Swaps in a minibinder against an InlB B-repeat-containing protein

The target is an InlB B-repeat-containing protein from Atopobiaceae.

Target sequence: PVREGYDFAGWYTDEACTVAYDFAAPVEGDMTLYAKWDQKSAAMYRLYNPYTGEHFYTSSAVERDSLVLVGWESEGEGWVAPSEGAPVYRLYNPYVEGGDHHYTLSVVERDYLVEQGWRDEGVGWYSASDEDGNAIKGAVPIYRQYNPYATTGTHNYTTSEVERDSLVAAGWNDEGVAWYGIR

Starting binder: SFEKIHEDHVQNVAAVVKNPTLEKLEEGQKRTEELYDFFKANGQKEFAAMMNGIWGALFGTKLNLKKKLAQ

All structures and binding outcomes here are computed, not measured.

Problem: The template, or best design so far, is initially the starting binder. With H to L at position 6, A to L at position 14 and Y to I at position 36, is binding tightened or loosened?

Solution: Loosened, by prediction. In the template, H6 grazes target V62 and S66, A14 meets target L69, and Y36 rests against target R119. The variant cannot be placed confidently, so contacts cannot explain the loss. The template stays.

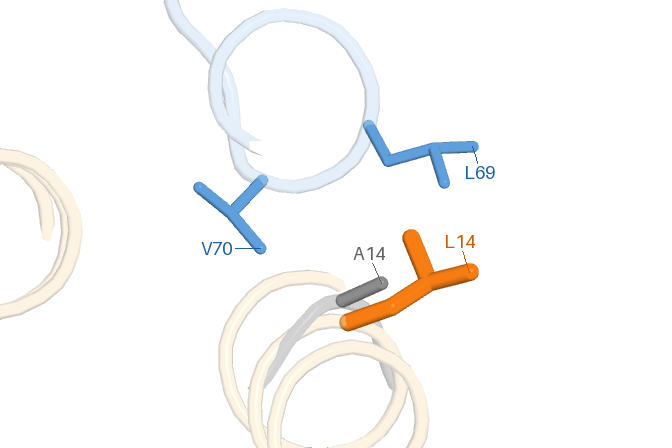
A to L at position 14 near target L69 and V70, with old side chains gray, new ones orange and target residues blue. In every panel, a dashed line is a polar contact in that particular model; the text counts only contacts that most of the models share.

Problem: Rate H to F at position 6, A to N at position 49 and N to H at position 64: helps, hurts, or neutral?

Solution: Predicted to help. F6, in the first helix, settles against target S66. In the third helix, binder N49 adds a hydrogen bond to the backbone of target E121, which alanine's side chain cannot make, and H64 keeps the contact with target Y51. All three swaps enter the template, with credit unassigned.

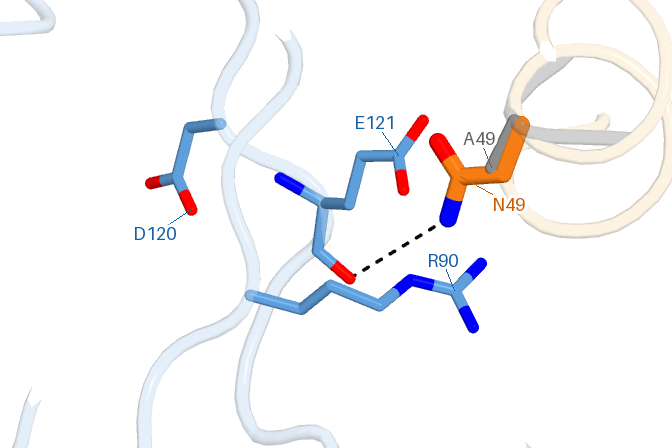
A to N at position 49, beside target R90, D120 and E121.

Problem: Would a variant with M to N at position 50 and I to V at position 54 bind better or worse than the template?

Solution: Better; predicted binding improves. M50 lay against target V62 and E63. N50 keeps E63 and hydrogen-bonds to target S66, while binder F6 picks up V62. V54, like isoleucine, only brushes target L67 and V70. An amide plausibly suits the serine hydroxyl. Both swaps carry forward.

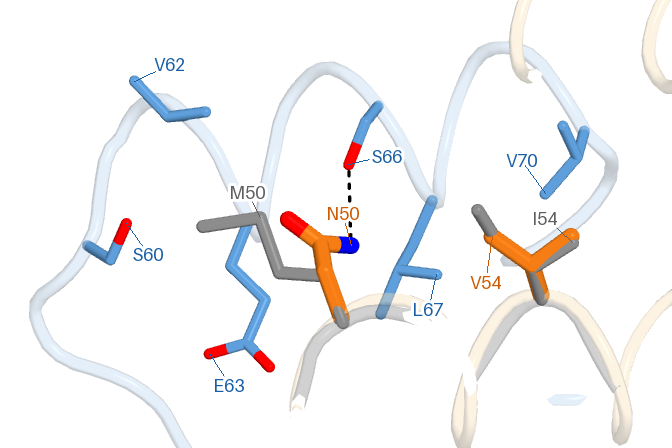
M to N at position 50 and I to V at position 54, near target E63, S66 and L67.

Problem: Do V to P at position 17, G to A at position 53 and F to P at position 59 enhance binding?

Solution: No, they greatly reduce predicted binding. P17 gives up target V70, P59 loses target T52, and binder H64 leaves target Y51. A53 keeps the backbone hydrogen bond to target W72 and adds contact with target L67. The prolines may distort their helices. The template stands.

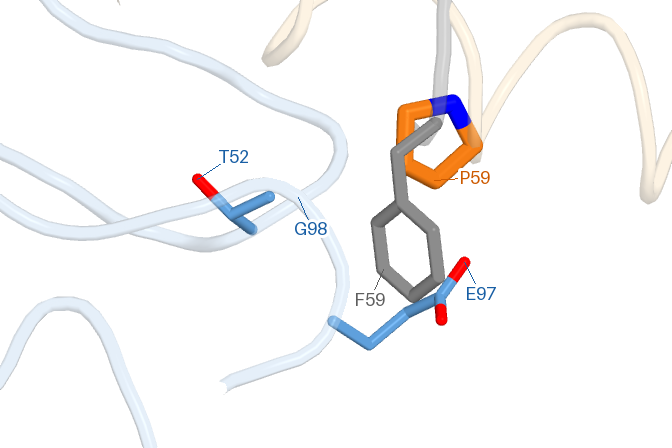
F to P at position 59, by target T52, E97 and G98.

Problem: With G to N at position 53 and F to I at position 59, is binding tightened or loosened?

Solution: Much loosened, the prediction says. N53 presses against target F56, L67 and W72, where glycine offered only its backbone, so crowding is plausible. I59 misses target T52, though binder L63 gains target E97. Neither swap is kept.

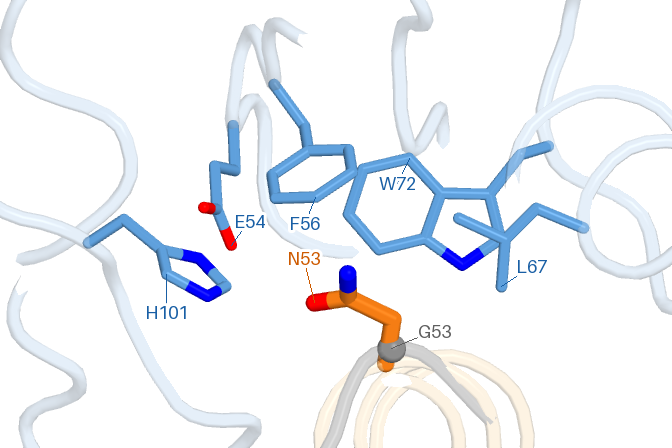
G to N at position 53, among target F56, L67 and W72.

Problem: Rate Q to M at position 29 and E to D at position 33: helps, hurts, or neutral?

Solution: Roughly neutral, as computed. In the second helix, position 29 has no lasting target contact either way. The shorter D33 drops the salt bridge to target R119, and binder F59 slips off target T52, suggesting neither contact is essential. The template stays.

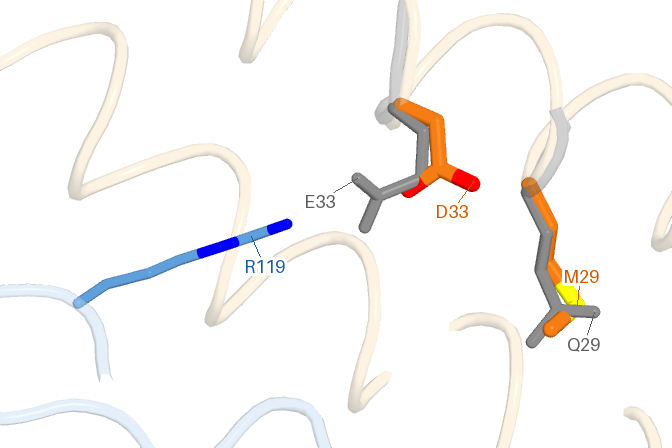
E to D at position 33 and Q to M at position 29, with target R119.

Problem: Is binding better or worse with V to A at position 10 and N to M at position 49?

Solution: Far worse; predicted binding drops sharply. The swaps shrink the side chain lying against target S66 and L69 and remove the amide bonded to target E121. Without a reliable model of this complex, the cause stays uncertain. Both are discarded.

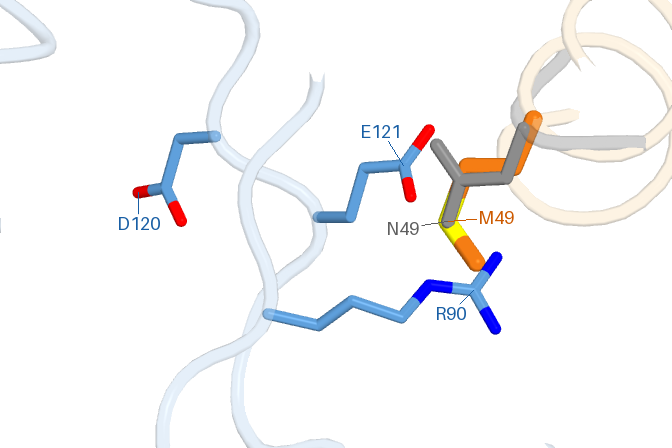
N to M at position 49, near target R90, D120 and E121.

Problem: Do V to T at position 10 and L to S at position 63 enhance binding?

Solution: No, they reduce modelled binding. T10 keeps target S66 and L69 and adds a hydrogen bond to S66, while S63 loses a faint touch on target Y51. Giving up nonpolar surface may cost more than the bond repays. The template holds.

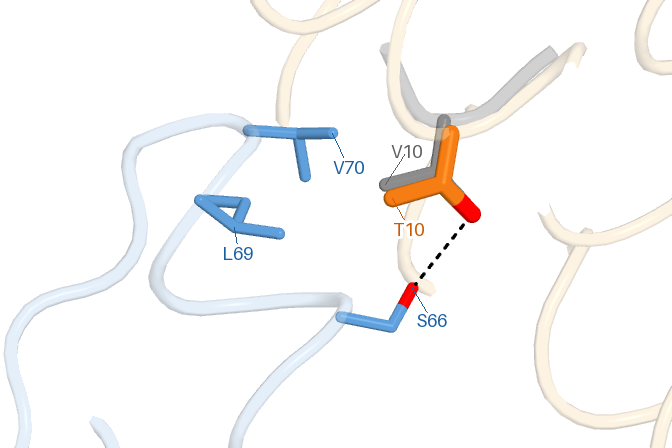
V to T at position 10, facing target S66, L69 and V70.

Problem: With E to A at position 33 and N to Q at position 49, is binding tightened or loosened?

Solution: Seemingly neither, by prediction. A33 cannot form the salt bridge to target R119, and Q49 touches target E121 without bonding to its backbone. Both polar links look dispensable here. The template is unchanged.

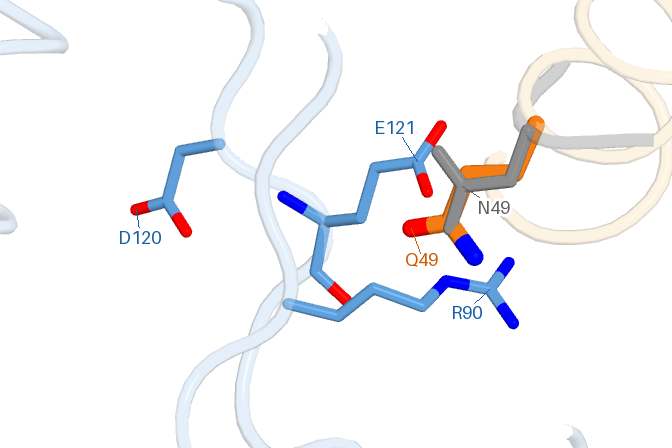
N to Q at position 49, alongside target R90, D120 and E121.

Problem: Rate Y to W at position 36 and F to L at position 59: helps, hurts, or neutral?

Solution: Predicted to hurt. W36 still lies against target R119. L59 keeps target E97 and G98 but loses T52, and binder A14 parts from target L69. Leucine may cover these target loops less well than a ring. Neither swap advances.

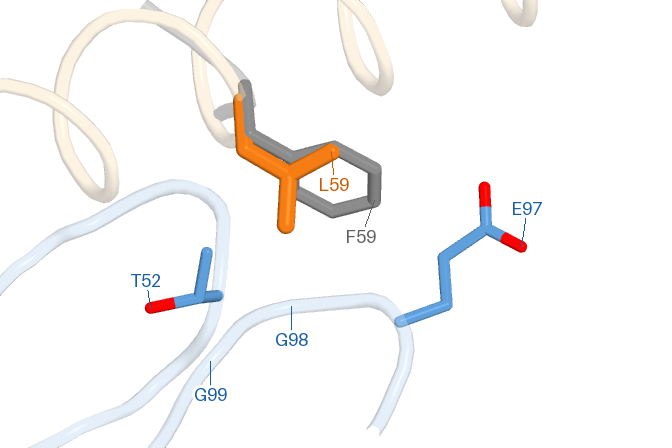
F to L at position 59, next to target T52, E97 and G98.

Problem: Would a variant with N to A at position 49 and N to H at position 52 bind better or worse?

Solution: Worse; expected binding drops. A49 loses the hydrogen bond to target E121's backbone. H52 retains asparagine's contact with target Y92 and its bonds to target R119 and E121. Since Q49 was tolerated without the backbone bond, the contacts leave this loss unclear. The template stays.

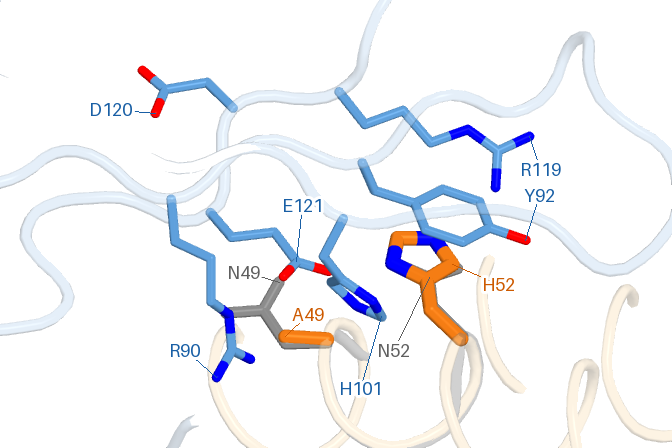
N to H at position 52 and N to A at position 49, near target Y92, R119 and E121.

Problem: Do Q to L at position 11 and W to Y at position 55 enhance binding?

Solution: Yes, they enhance predicted binding. L11 gives up a marginal touch on target L69, and Y55 rests on target G98 as tryptophan did. The contacts do not explain the gain. Both swaps join the template.

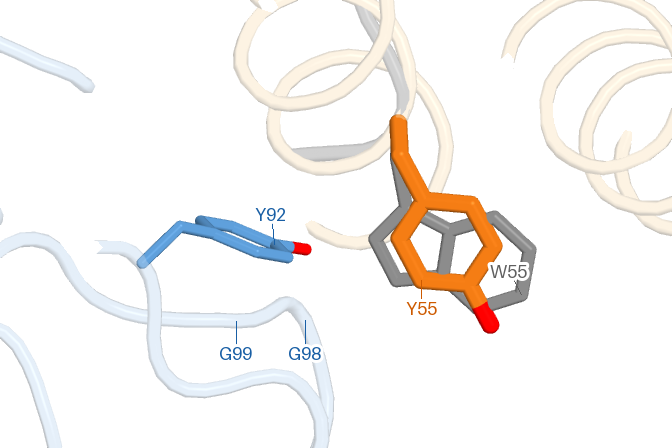
W to Y at position 55, close to target Y92, G98 and G99.

Problem: With N to I at position 52 and L to Y at position 63, is binding tightened or loosened?

Solution: Greatly loosened, as modelled. I52 touches target Y92 and R119, but its nonpolar side chain cannot hydrogen-bond to target R119 and E121, which probably contributes. Y63 finds no stable partner, and binder Y55 leaves target G98. The template stands.

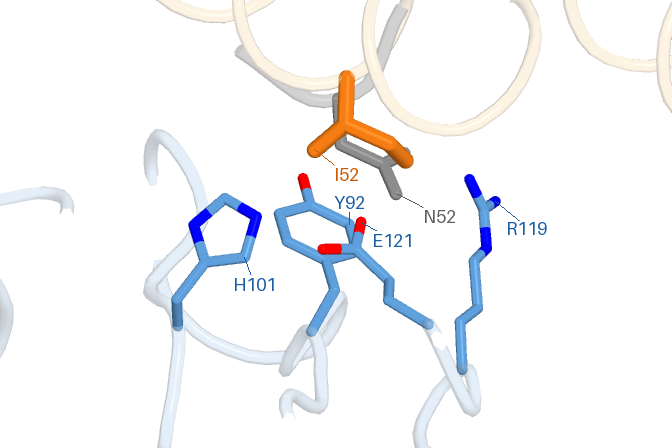
N to I at position 52, amid target Y92, R119 and E121.

Problem: Rate F to E at position 6 and F to G at position 59: helps, hurts, or neutral?

Solution: Predicted to hurt badly. E6 hydrogen-bonds to target S66 but abandons V62. G59 loses target T52 and only skims E97 and G98, and binder Y55 leaves G98. Binder Q29, K62 and L63 gain contacts with target E97, apparently poor substitutes for the rings. Both swaps are dropped.

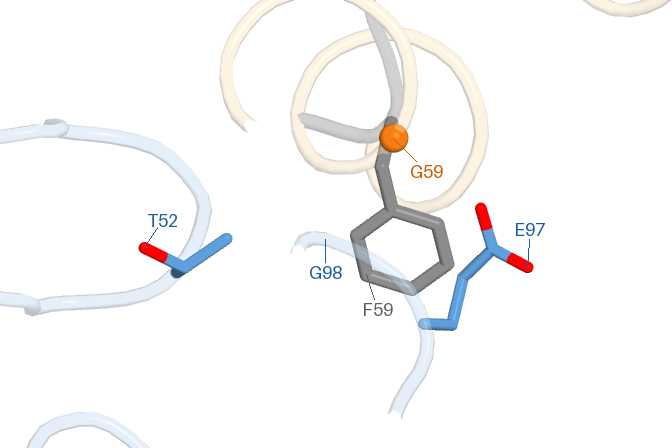
F to G at position 59, opposite target T52, E97 and G98.

Problem: Is binding better or worse with Y to E at position 36 and N to Y at position 52?

Solution: Worse; computed binding drops. Despite its opposite charge, E36 fails to engage target R119, while binder K40 comes near that arginine and may repel it. Y52 lies against target Y92, R119 and E121 without asparagine's hydrogen bonds. The template stays.

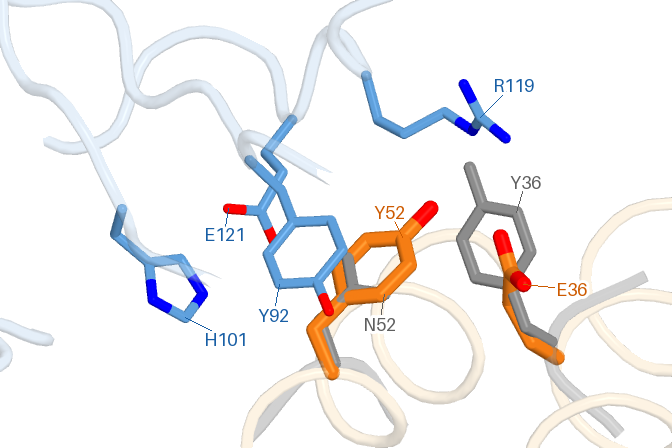
N to Y at position 52 and Y to E at position 36, around target Y92, R119 and E121.

The best design carries the swaps to F6, L11, N49, N50, V54, Y55 and H64. It is predicted to bind far better than the start, with a confidently modelled interface.

Final binder: SFEKIFEDHVLNVAAVVKNPTLEKLEEGQKRTEELYDFFKANGQKEFANNMNGVYGALFGTKLHLKKKLAQ

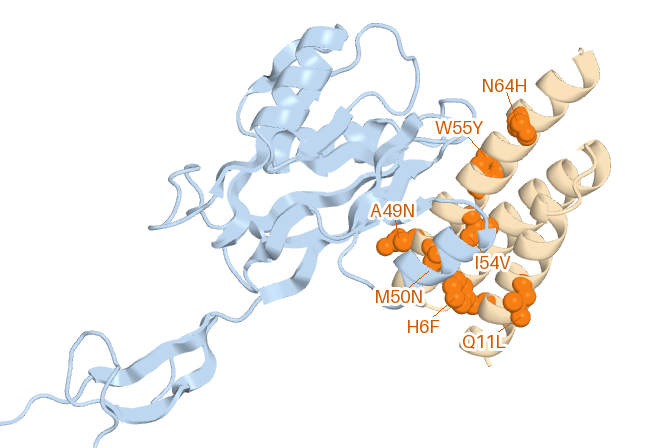
The final complex, with the target pale blue, the binder pale orange and side chains that differ from the start as orange spheres.

Every trial combines swaps, so single-position preferences are inferences. Along the target helix running through V62, S66, L69 and V70, the predictions favor nonpolar binder residues F6, V10, V13, V17 and A57, with N50 bonding to target S66. Near target R119 and E121, they favor binder Y36, asparagine at 52, and an amide side chain at 49; binder E33's salt bridge seems optional. Against the target's loops, they favor binder rings Y55, F59 and H64, with binder G53 and G56 bonding through their backbones to target W72 and N49. They argue against helix prolines, side chains at 53, smaller or more polar residues at 10, and replacing binder N52 or F59.